# Design review: a minibinder for a YhcH/YjgK/YiaL family protein

The target is a YhcH/YjgK/YiaL family protein from Vibrionaceae. Its binding site spans several strands and their neighbouring loops, with a mixture of charged, polar and hydrophobic side chains.

Target sequence: MIKISNTNDLGNDRLSQLIKQVLKLDLMKLEEGNHEIDAREFFVNRVNGETRIIEKSLTEVHKDFADVHIVLKGREYIGFSIEPASKTFMDENKFENDCELKTTSKNEVFITLNEGEFIYFPAGVWHRPMIAINNQPSTLEKVIIKIKQSYL

Starting 65-residue binder: MELIKELMAKAKEIEKNADNFTSKETDKAVDELIDFVQAVQDSDDEDSKELRKFAQRLLVRFGFM

Modelled complex:
Amino acid sequence: MIKISNTNDLGNDRLSQLIKQVLKLDLMKLEEGNHEIDAREFFVNRVNGETRIIEKSLTEVHKDFADVHIVLKGREYIGFSIEPASKTFMDENKFENDCELKTTSKNEVFITLNEGEFIYFPAGVWHRPMIAINNQPSTLEKVIIKIKQSYL
Amino acid sequence: MELIKELMAKAKEIEKNADNFTSKETDKAVDELIDFVQAVQDSDDEDSKELRKFAQRLLVRFGFM
Repeated sequence: MIKISNTNDLGNDRLSQLIKQVLKLDLMKLEEGNHEIDAREFFVNRVNGETRIIEKSLTEVHKDFADVHIVLKGREYIGFSIEPASKTFMDENKFENDCELKTTSKNEVFITLNEGEFIYFPAGVWHRPMIAINNQPSTLEKVIIKIKQSYL
Repeated sequence: MELIKELMAKAKEIEKNADNFTSKETDKAVDELIDFVQAVQDSDDEDSKELRKFAQRLLVRFGFM
């Protein structure tokens, strides 16, 4: 199930416990790139970049990993599809580096994430990150927590 | 066909130089790679599939995970 919330409103469920582990790190001081917490089962990707207008964006889907997107500084417009990737799509594609990309997906919903807000995507959910708000590209600092589905 | 080969050559040049990119050069490269994927997203021919896979691999390297 997709979850949209704030890092100051975490409970005691498994997902919330894993997010709390990541929040113990000084995330603003992490260097860009991947930081392993439990080998390739549970890691954090520190991202700094410019948001892009929606016409220059792609939607992505993962096979084995769930995502938690947390905004640290700035604001992110982010899309996702309510309908997950079909079983046929998941079975027939190779998912090199656990990722497939598309230009479009069906029934996209868009939200704005402010600082300290997050969205959780289970594996199989199409999501379109790093979109500019009001067609105005801006600097964004975030983390993406990657959790292998079997680790949840 | 000729366009696809030009795009592949550009993608290979991006890969060749990637280790030396500044943040701005990386952002430009990502924009170009997205354009390449968009150009061939629905094509079934082998050159288009190869370009899409190559560009996707680079995009993941640059932070699409």

All structures and binding effects here come from computation, not measurement.

At the start, the binder's second helix lies against target residues Arg52, Glu55, Lys56, Leu58 and Thr103, while its third helix meets target Asn97, Cys99 and Leu101. Each candidate is built on the best design so far, called the baseline, and compared with it.

## 1. Valine 37 to tyrosine

The variant with valine 37 changed to tyrosine is predicted to be a stronger binder than the baseline. From the second helix, valine packs only against target Leu58. Tyrosine keeps that contact, reaches target Leu101 and Lys102, and hydrogen-bonds to the Leu101 backbone. Binder Gln38 and Gln56 also gain hydrogen bonds, to the target's Ser57 backbone and Glu100 respectively.

A long aromatic side chain with a polar tip seems well suited to spanning the leucines and reaching the backbone. Tyr37 is carried forward.

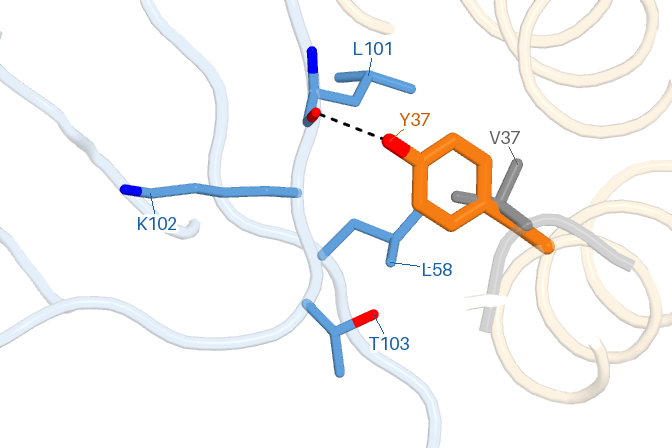
Valine 37 to tyrosine, with the old side chain in gray, the new one in orange, and target Leu58, Leu101, Lys102 and Thr103 in blue. Dashes in these pictures mark polar contacts in a single prediction; the text goes by what most predictions agree on, which may be fewer bonds.

## 2. Valine 30 to isoleucine

The binder bearing isoleucine in place of valine 30 is expected to stick about as well as the baseline. Both side chains pack against target Arg52 from the second helix, so the extra carbon finds no new partner. Elsewhere, binder Gln56 loses its hydrogen bond to target Glu100, and binder Leu59 leaves target Leu101, without evident cost. Val30 stays.

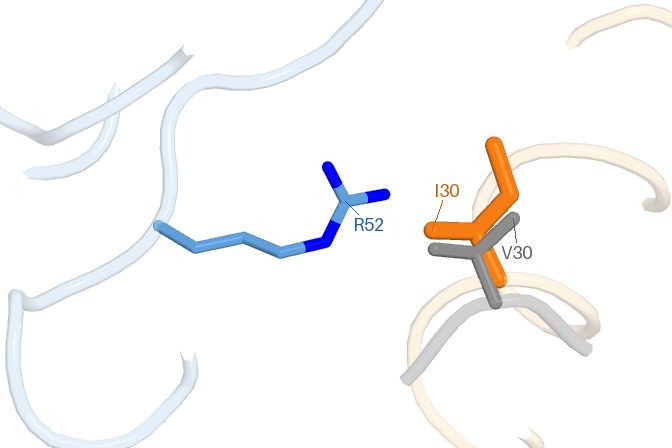
Valine 30 to isoleucine, beside target Arg52.

## 3. Aspartate 31 to glutamate, glutamine 41 to asparagine, glutamine 56 to arginine

With aspartate 31 changed to glutamate, glutamine 41 to asparagine and glutamine 56 to arginine, the computed result is rough parity with the baseline. In the second helix, Glu31 gives up aspartate's salt bridge to target Arg52, while Asn41 preserves the hydrogen bond and packing with target Thr103. In the third helix, Arg56 trades glutamine's hydrogen bonds to target Glu100 and the Cys99 and Leu101 backbone for a salt bridge to Glu96.

Gains and losses may cancel, but they cannot be separated here. None of the changes is kept.

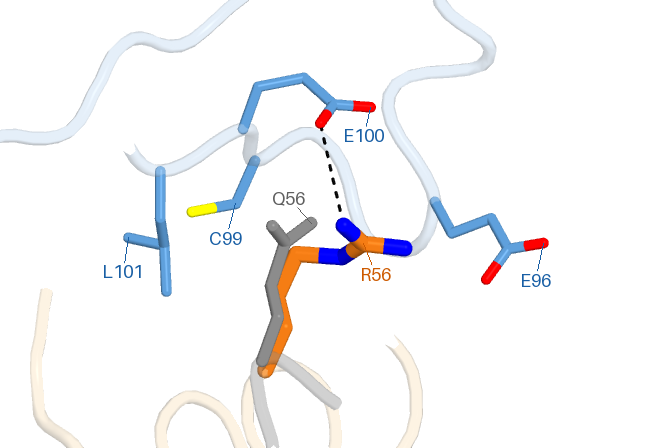
Glutamine 56 to arginine, with target Glu96, Cys99, Glu100 and Leu101.

## 4. Glutamine 41 to valine, phenylalanine 64 to leucine, methionine 65 to valine

Changing glutamine 41 to valine, phenylalanine 64 to leucine and methionine 65 to valine raises the predicted affinity. Val41 still packs on target Thr103, though without a hydrogen bond, and binder Tyr37 now touches that threonine too. In the binder's terminal loop, Leu64 gives up phenylalanine's packing on target Leu58 and Leu101 and only grazes Glu60. Val65 packs on target Glu60, whereas methionine packed on Phe43 and made backbone hydrogen bonds to Glu60 and His62.

These contacts do not readily explain the gain, and no single change can take the credit. All three enter the baseline.

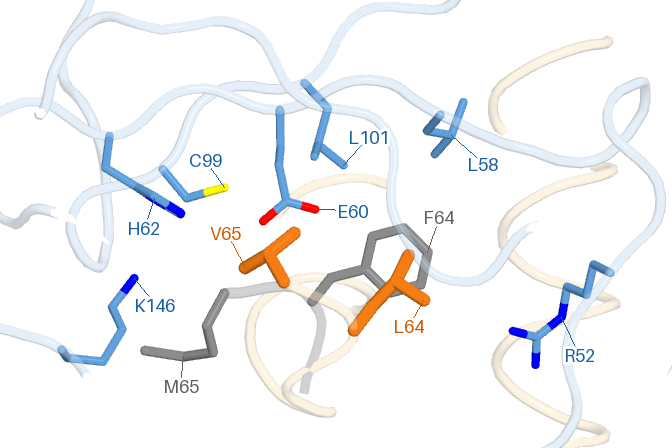
Methionine 65 to valine and phenylalanine 64 to leucine, with target residues including Leu58, Glu60, His62 and Leu101.

## 5. Glutamine 56 to lysine, leucine 59 to arginine, leucine 64 to valine

The variant combining glutamine 56 to lysine, leucine 59 to arginine and leucine 64 to valine is modelled as a far weaker binder. No reliable bound arrangement emerges. In the baseline, Gln56 hydrogen-bonds to target Glu100 and the Leu101 backbone, Leu59 packs on Leu101, and Leu64 is marginal. Placing positive charges against a hydrophobic leucine could be costly, although the changes are confounded. The baseline stands.

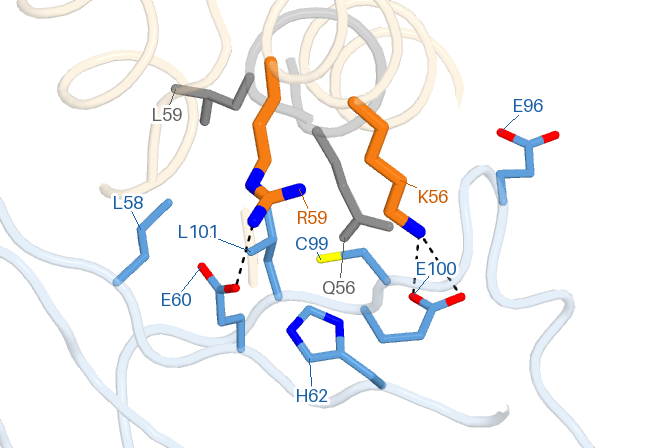
Glutamine 56 to lysine and leucine 59 to arginine, with target residues including Glu96, Cys99, Glu100 and Leu101.

## 6. Tyrosine 37 to histidine

The binder bearing histidine in place of tyrosine 37 is predicted to stick far worse than the baseline. It cannot be placed on the target with confidence. Histidine is shorter and more polar, so it probably can neither reach the target's Leu101 backbone as tyrosine does nor cover Leu58 and Leu101 as well. An aromatic ring alone appears insufficient, and Tyr37 stays.

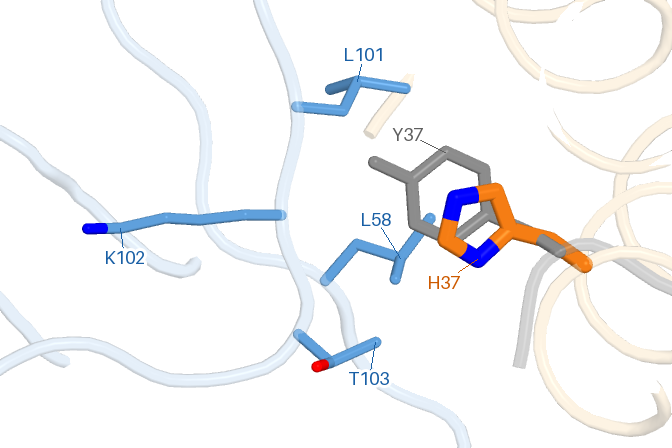
Tyrosine 37 to histidine, with target Leu58, Leu101, Lys102 and Thr103.

## 7. Glutamine 56 to histidine

For glutamine 56 to histidine, the computed result is a large loss relative to the baseline. The model finds no convincing complex. Glutamine's flexible amide can both donate and accept hydrogen bonds around target Glu100 and the Leu101 backbone, and a rigid ring may be unable to match that geometry. The change is dropped.

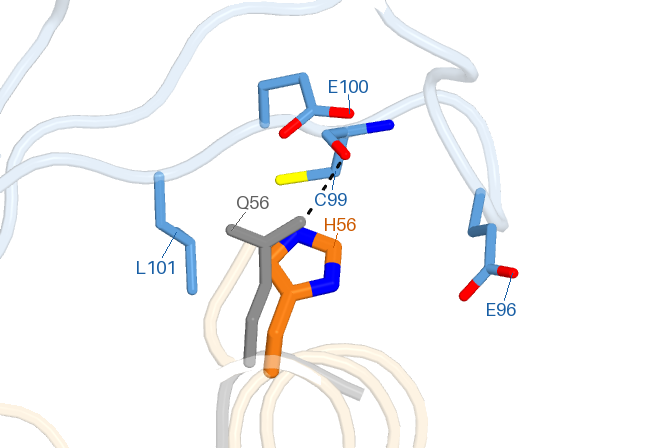
Glutamine 56 to histidine, near target Glu96, Cys99, Glu100 and Leu101.

## 8. Leucine 59 to phenylalanine

Changing leucine 59 to phenylalanine sharply lowers the predicted affinity. The ring keeps this third-helix position's contact with target Leu101 and adds Leu58. However, binder Gln56 loses its hydrogen bond to target Glu100, binder Asp27 its backbone hydrogen bond to target Arg52, and binder Asp31 its salt bridge to target Lys56.

The extra bulk may shift the binder's seating, so more local packing need not mean a better interface. Leu59 stays.

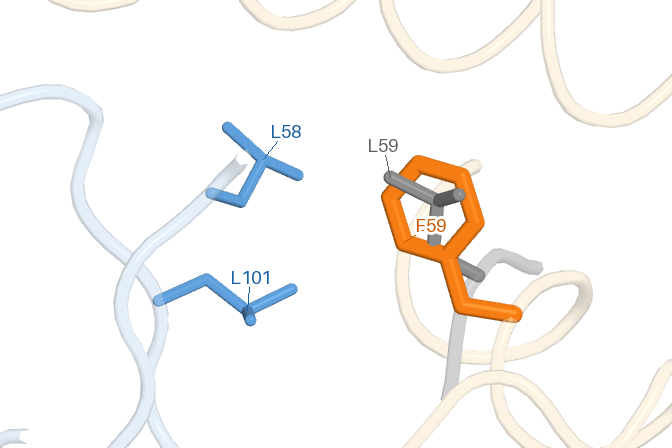
Leucine 59 to phenylalanine, against target Leu58 and Leu101.

## 9. Valine 30 to aspartate

The valine 30 to aspartate variant is expected to be a much weaker binder than the baseline. Although a negative charge might seem to complement target Arg52, no trustworthy binding mode appears. Since isoleucine is tolerated, the position may need a hydrophobic side chain, either against the arginine's carbon chain or to support the binder's own fold. Val30 is retained.

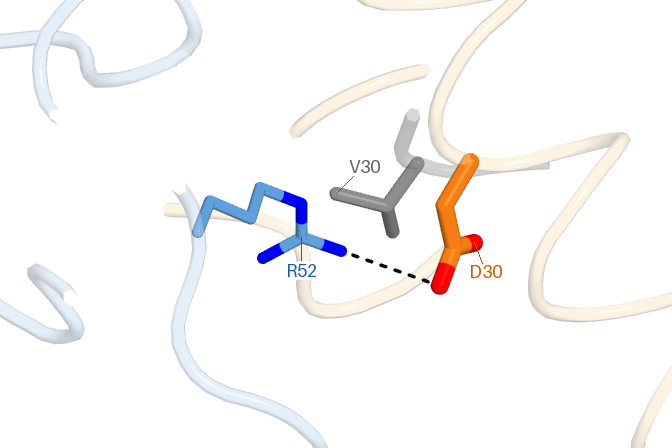
Valine 30 to aspartate, next to target Arg52.

## 10. Aspartate 35 to glutamate

The binder bearing glutamate in place of aspartate 35 is modelled as sticking worse than the baseline. Aspartate, in the second helix, forms a salt bridge with target Lys56, whereas glutamate holds no lasting contact despite its identical charge. Binder Ile34 and Gln38 pick up target Ser57, but binder Asp27 and Val30 lose Arg52, and Asp31 loses Lys56. Side-chain length seems to matter here, and Asp35 stays.

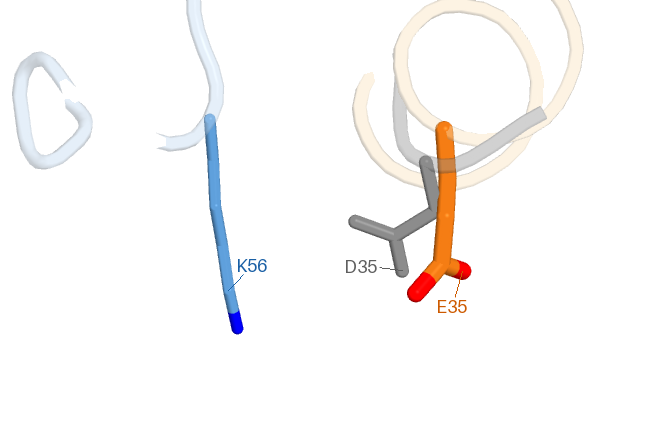
Aspartate 35 to glutamate, beside target Lys56.

## 11. Glutamine 38 to phenylalanine, glutamine 56 to arginine, valine 65 to threonine

For glutamine 38 to phenylalanine, glutamine 56 to arginine and valine 65 to threonine together, the predicted result is a loss. Phe38 replaces a hydrogen bond to the target's Glu55 backbone with packing on Lys56, Leu58 and Thr103. Arg56 again turns from target Glu100 to Glu96, and position 65 moves from target Glu60 to His62. Binder Asp27, Asp31 and Leu59 also lose contacts.

The new interactions apparently fail to repay the old, though no one change can be blamed. None is kept.

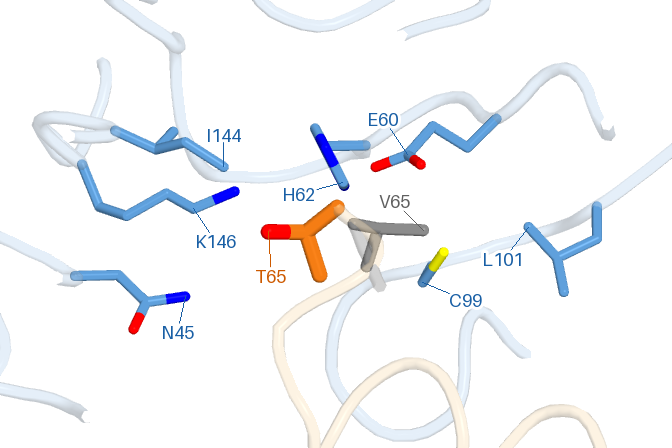
Valine 65 to threonine, with target residues including Asn45, Glu60, His62 and Lys146.

## 12. Glutamine 56 to tyrosine

Changing glutamine 56 to tyrosine greatly lowers the computed affinity. As with histidine, the binder has no dependable placement. A bulky ring probably fits poorly where the slender amide meets target Glu100 and Leu101. Arginine, which is flexible, at least allows a modelled complex in both its combinations. Gln56 stays.

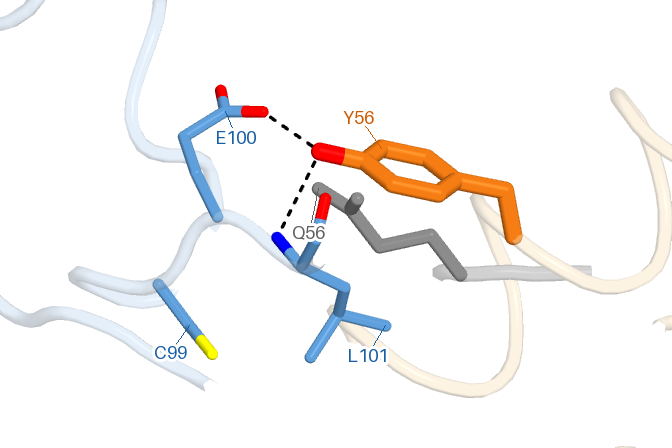
Glutamine 56 to tyrosine, with target Cys99, Glu100 and Leu101.

## 13. Valine 30 to proline

The valine 30 to proline variant is predicted to be a far weaker binder. No credible complex forms to replace the one in which valine packs on target Arg52. Proline lacks the backbone hydrogen that a helix needs, so distortion of the second helix is a likely cause. The baseline is unchanged.

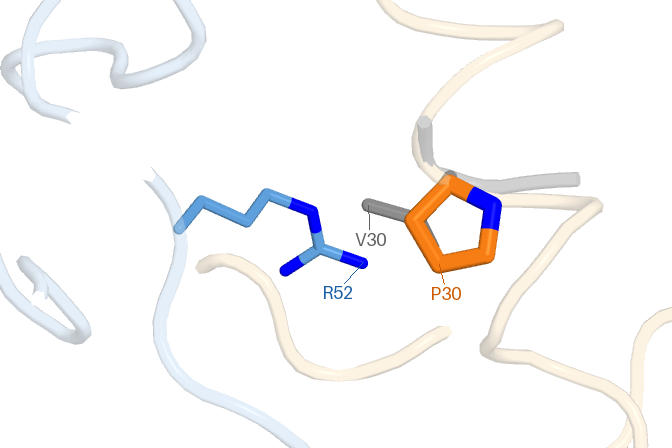
Valine 30 to proline, near target Arg52.

## 14. Aspartate 35 to tyrosine

The binder bearing tyrosine in place of aspartate 35 is expected to stick worse than the baseline. The salt bridge to target Lys56 disappears, and the ring finds no stable partner. Neighbouring contacts shift just as they do with glutamate, which suggests that the short acid helps position this stretch of helix. Asp35 is retained.

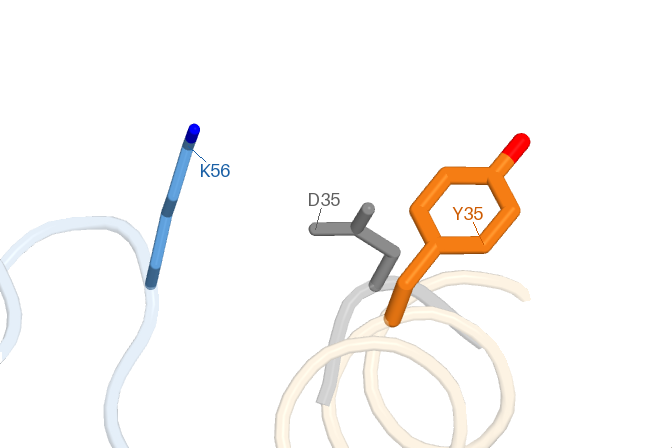
Aspartate 35 to tyrosine, next to target Lys56.

## 15. Leucine 64 to valine

For leucine 64 to valine alone, the modelled result is about level with the baseline. Leucine only brushes target Glu60, and valine only brushes Met130, so this loop side chain seems to contribute little in this setting. That points to the changes at 56 and 59, singly or together, as the likelier source of candidate 5's loss. Leu64 stays.

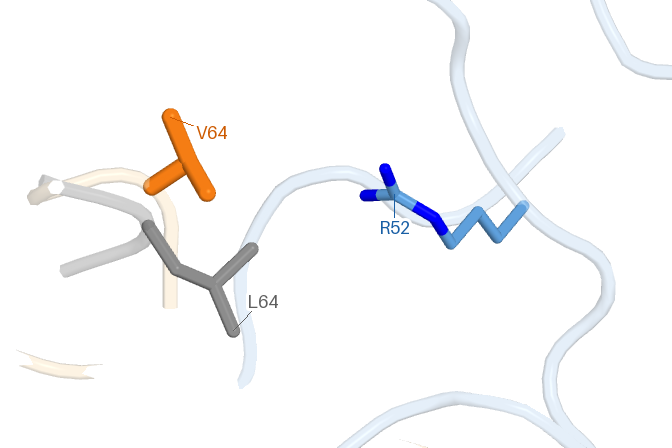
Leucine 64 to valine, shown with target Arg52.

## 16. Valine 60 to serine

Changing valine 60 to serine greatly raises the predicted affinity. Serine preserves the third helix's packing on target Asn97 and Cys99 and adds a hydrogen bond to Asn97. Binder Arg57 now packs on target Glu96, and binder Leu64 gains packing on target Leu58 and a backbone hydrogen bond to Arg52. Binder Asp27 and Val30 release Arg52, and Asp31 releases Lys56.

A small hydroxyl probably suits this polar loop better than a branched hydrocarbon, letting the helix and terminal loop settle in. Ser60 is carried forward.

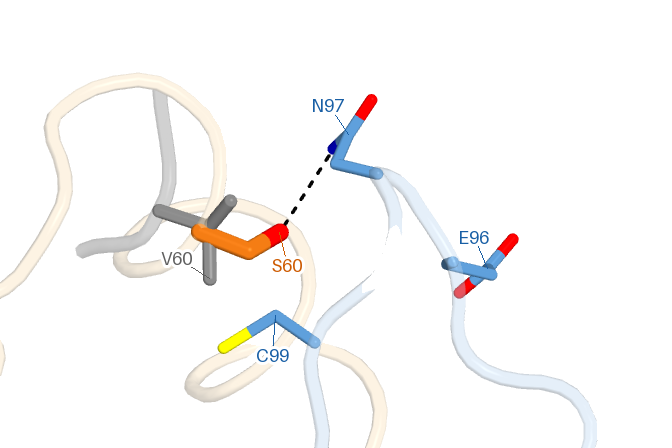
Valine 60 to serine, with target Glu96, Asn97 and Cys99.

## 17. Serine 23 to methionine, glutamine 38 to valine, lysine 53 to asparagine

The variant combining serine 23 to methionine, glutamine 38 to valine and lysine 53 to asparagine is computed to be a much weaker binder. Its position on the target is unresolved. In the baseline's second helix, Ser23 hydrogen-bonds to target Glu32 and Gln38 to the Glu55 backbone, while Lys53 in the third helix has no consistent contact. Losing the polar anchors is a plausible cause, but no change is isolated. All three are dropped.

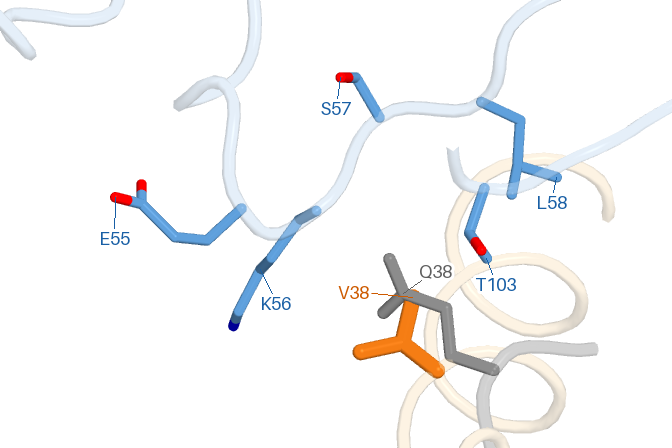
Glutamine 38 to valine, with target Glu55, Lys56, Ser57, Leu58 and Thr103.

## What this target wants

Candidate 16 is the best design overall, with a confidently modelled interface and far better predicted binding than the start. It carries Tyr37, Val41, Ser60, Leu64 and Val65.

Final sequence: MELIKELMAKAKEIEKNADNFTSKETDKAVDELIDFYQAVVDSDDEDSKELRKFAQRLLSRFGLV

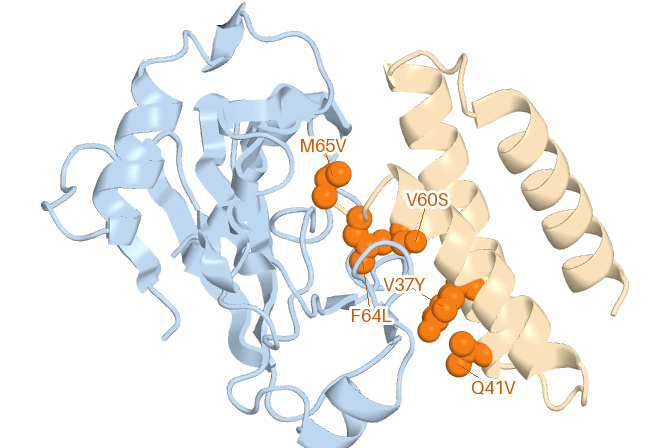
The final complex, with the target in pale blue, the binder in pale orange, and side chains that differ from the start as orange spheres.

The predictions favor a hydrophobic centre over target Leu58 and Leu101. Binder Tyr37 spans both and hydrogen-bonds to the backbone, supported by Ile34 and Leu59, with Val41 on target Thr103. In the final model, binder Leu64 joins this patch, while Val65 packs on target Val47 and Met130.

Around that centre, they favor polar side chains of the proper length: serine at binder position 60 for target Asn97, glutamine at 56 for Glu100 and the Leu101 backbone, and aspartate at 35 for Lys56. Binder Ser23 and Gln38 also supply hydrogen bonds, though neither is tested alone.

The predictions favor keeping valine or isoleucine at binder position 30, and avoiding aspartate or proline there, histidine at 37, rings at 56, phenylalanine at 59, and glutamate or tyrosine at 35.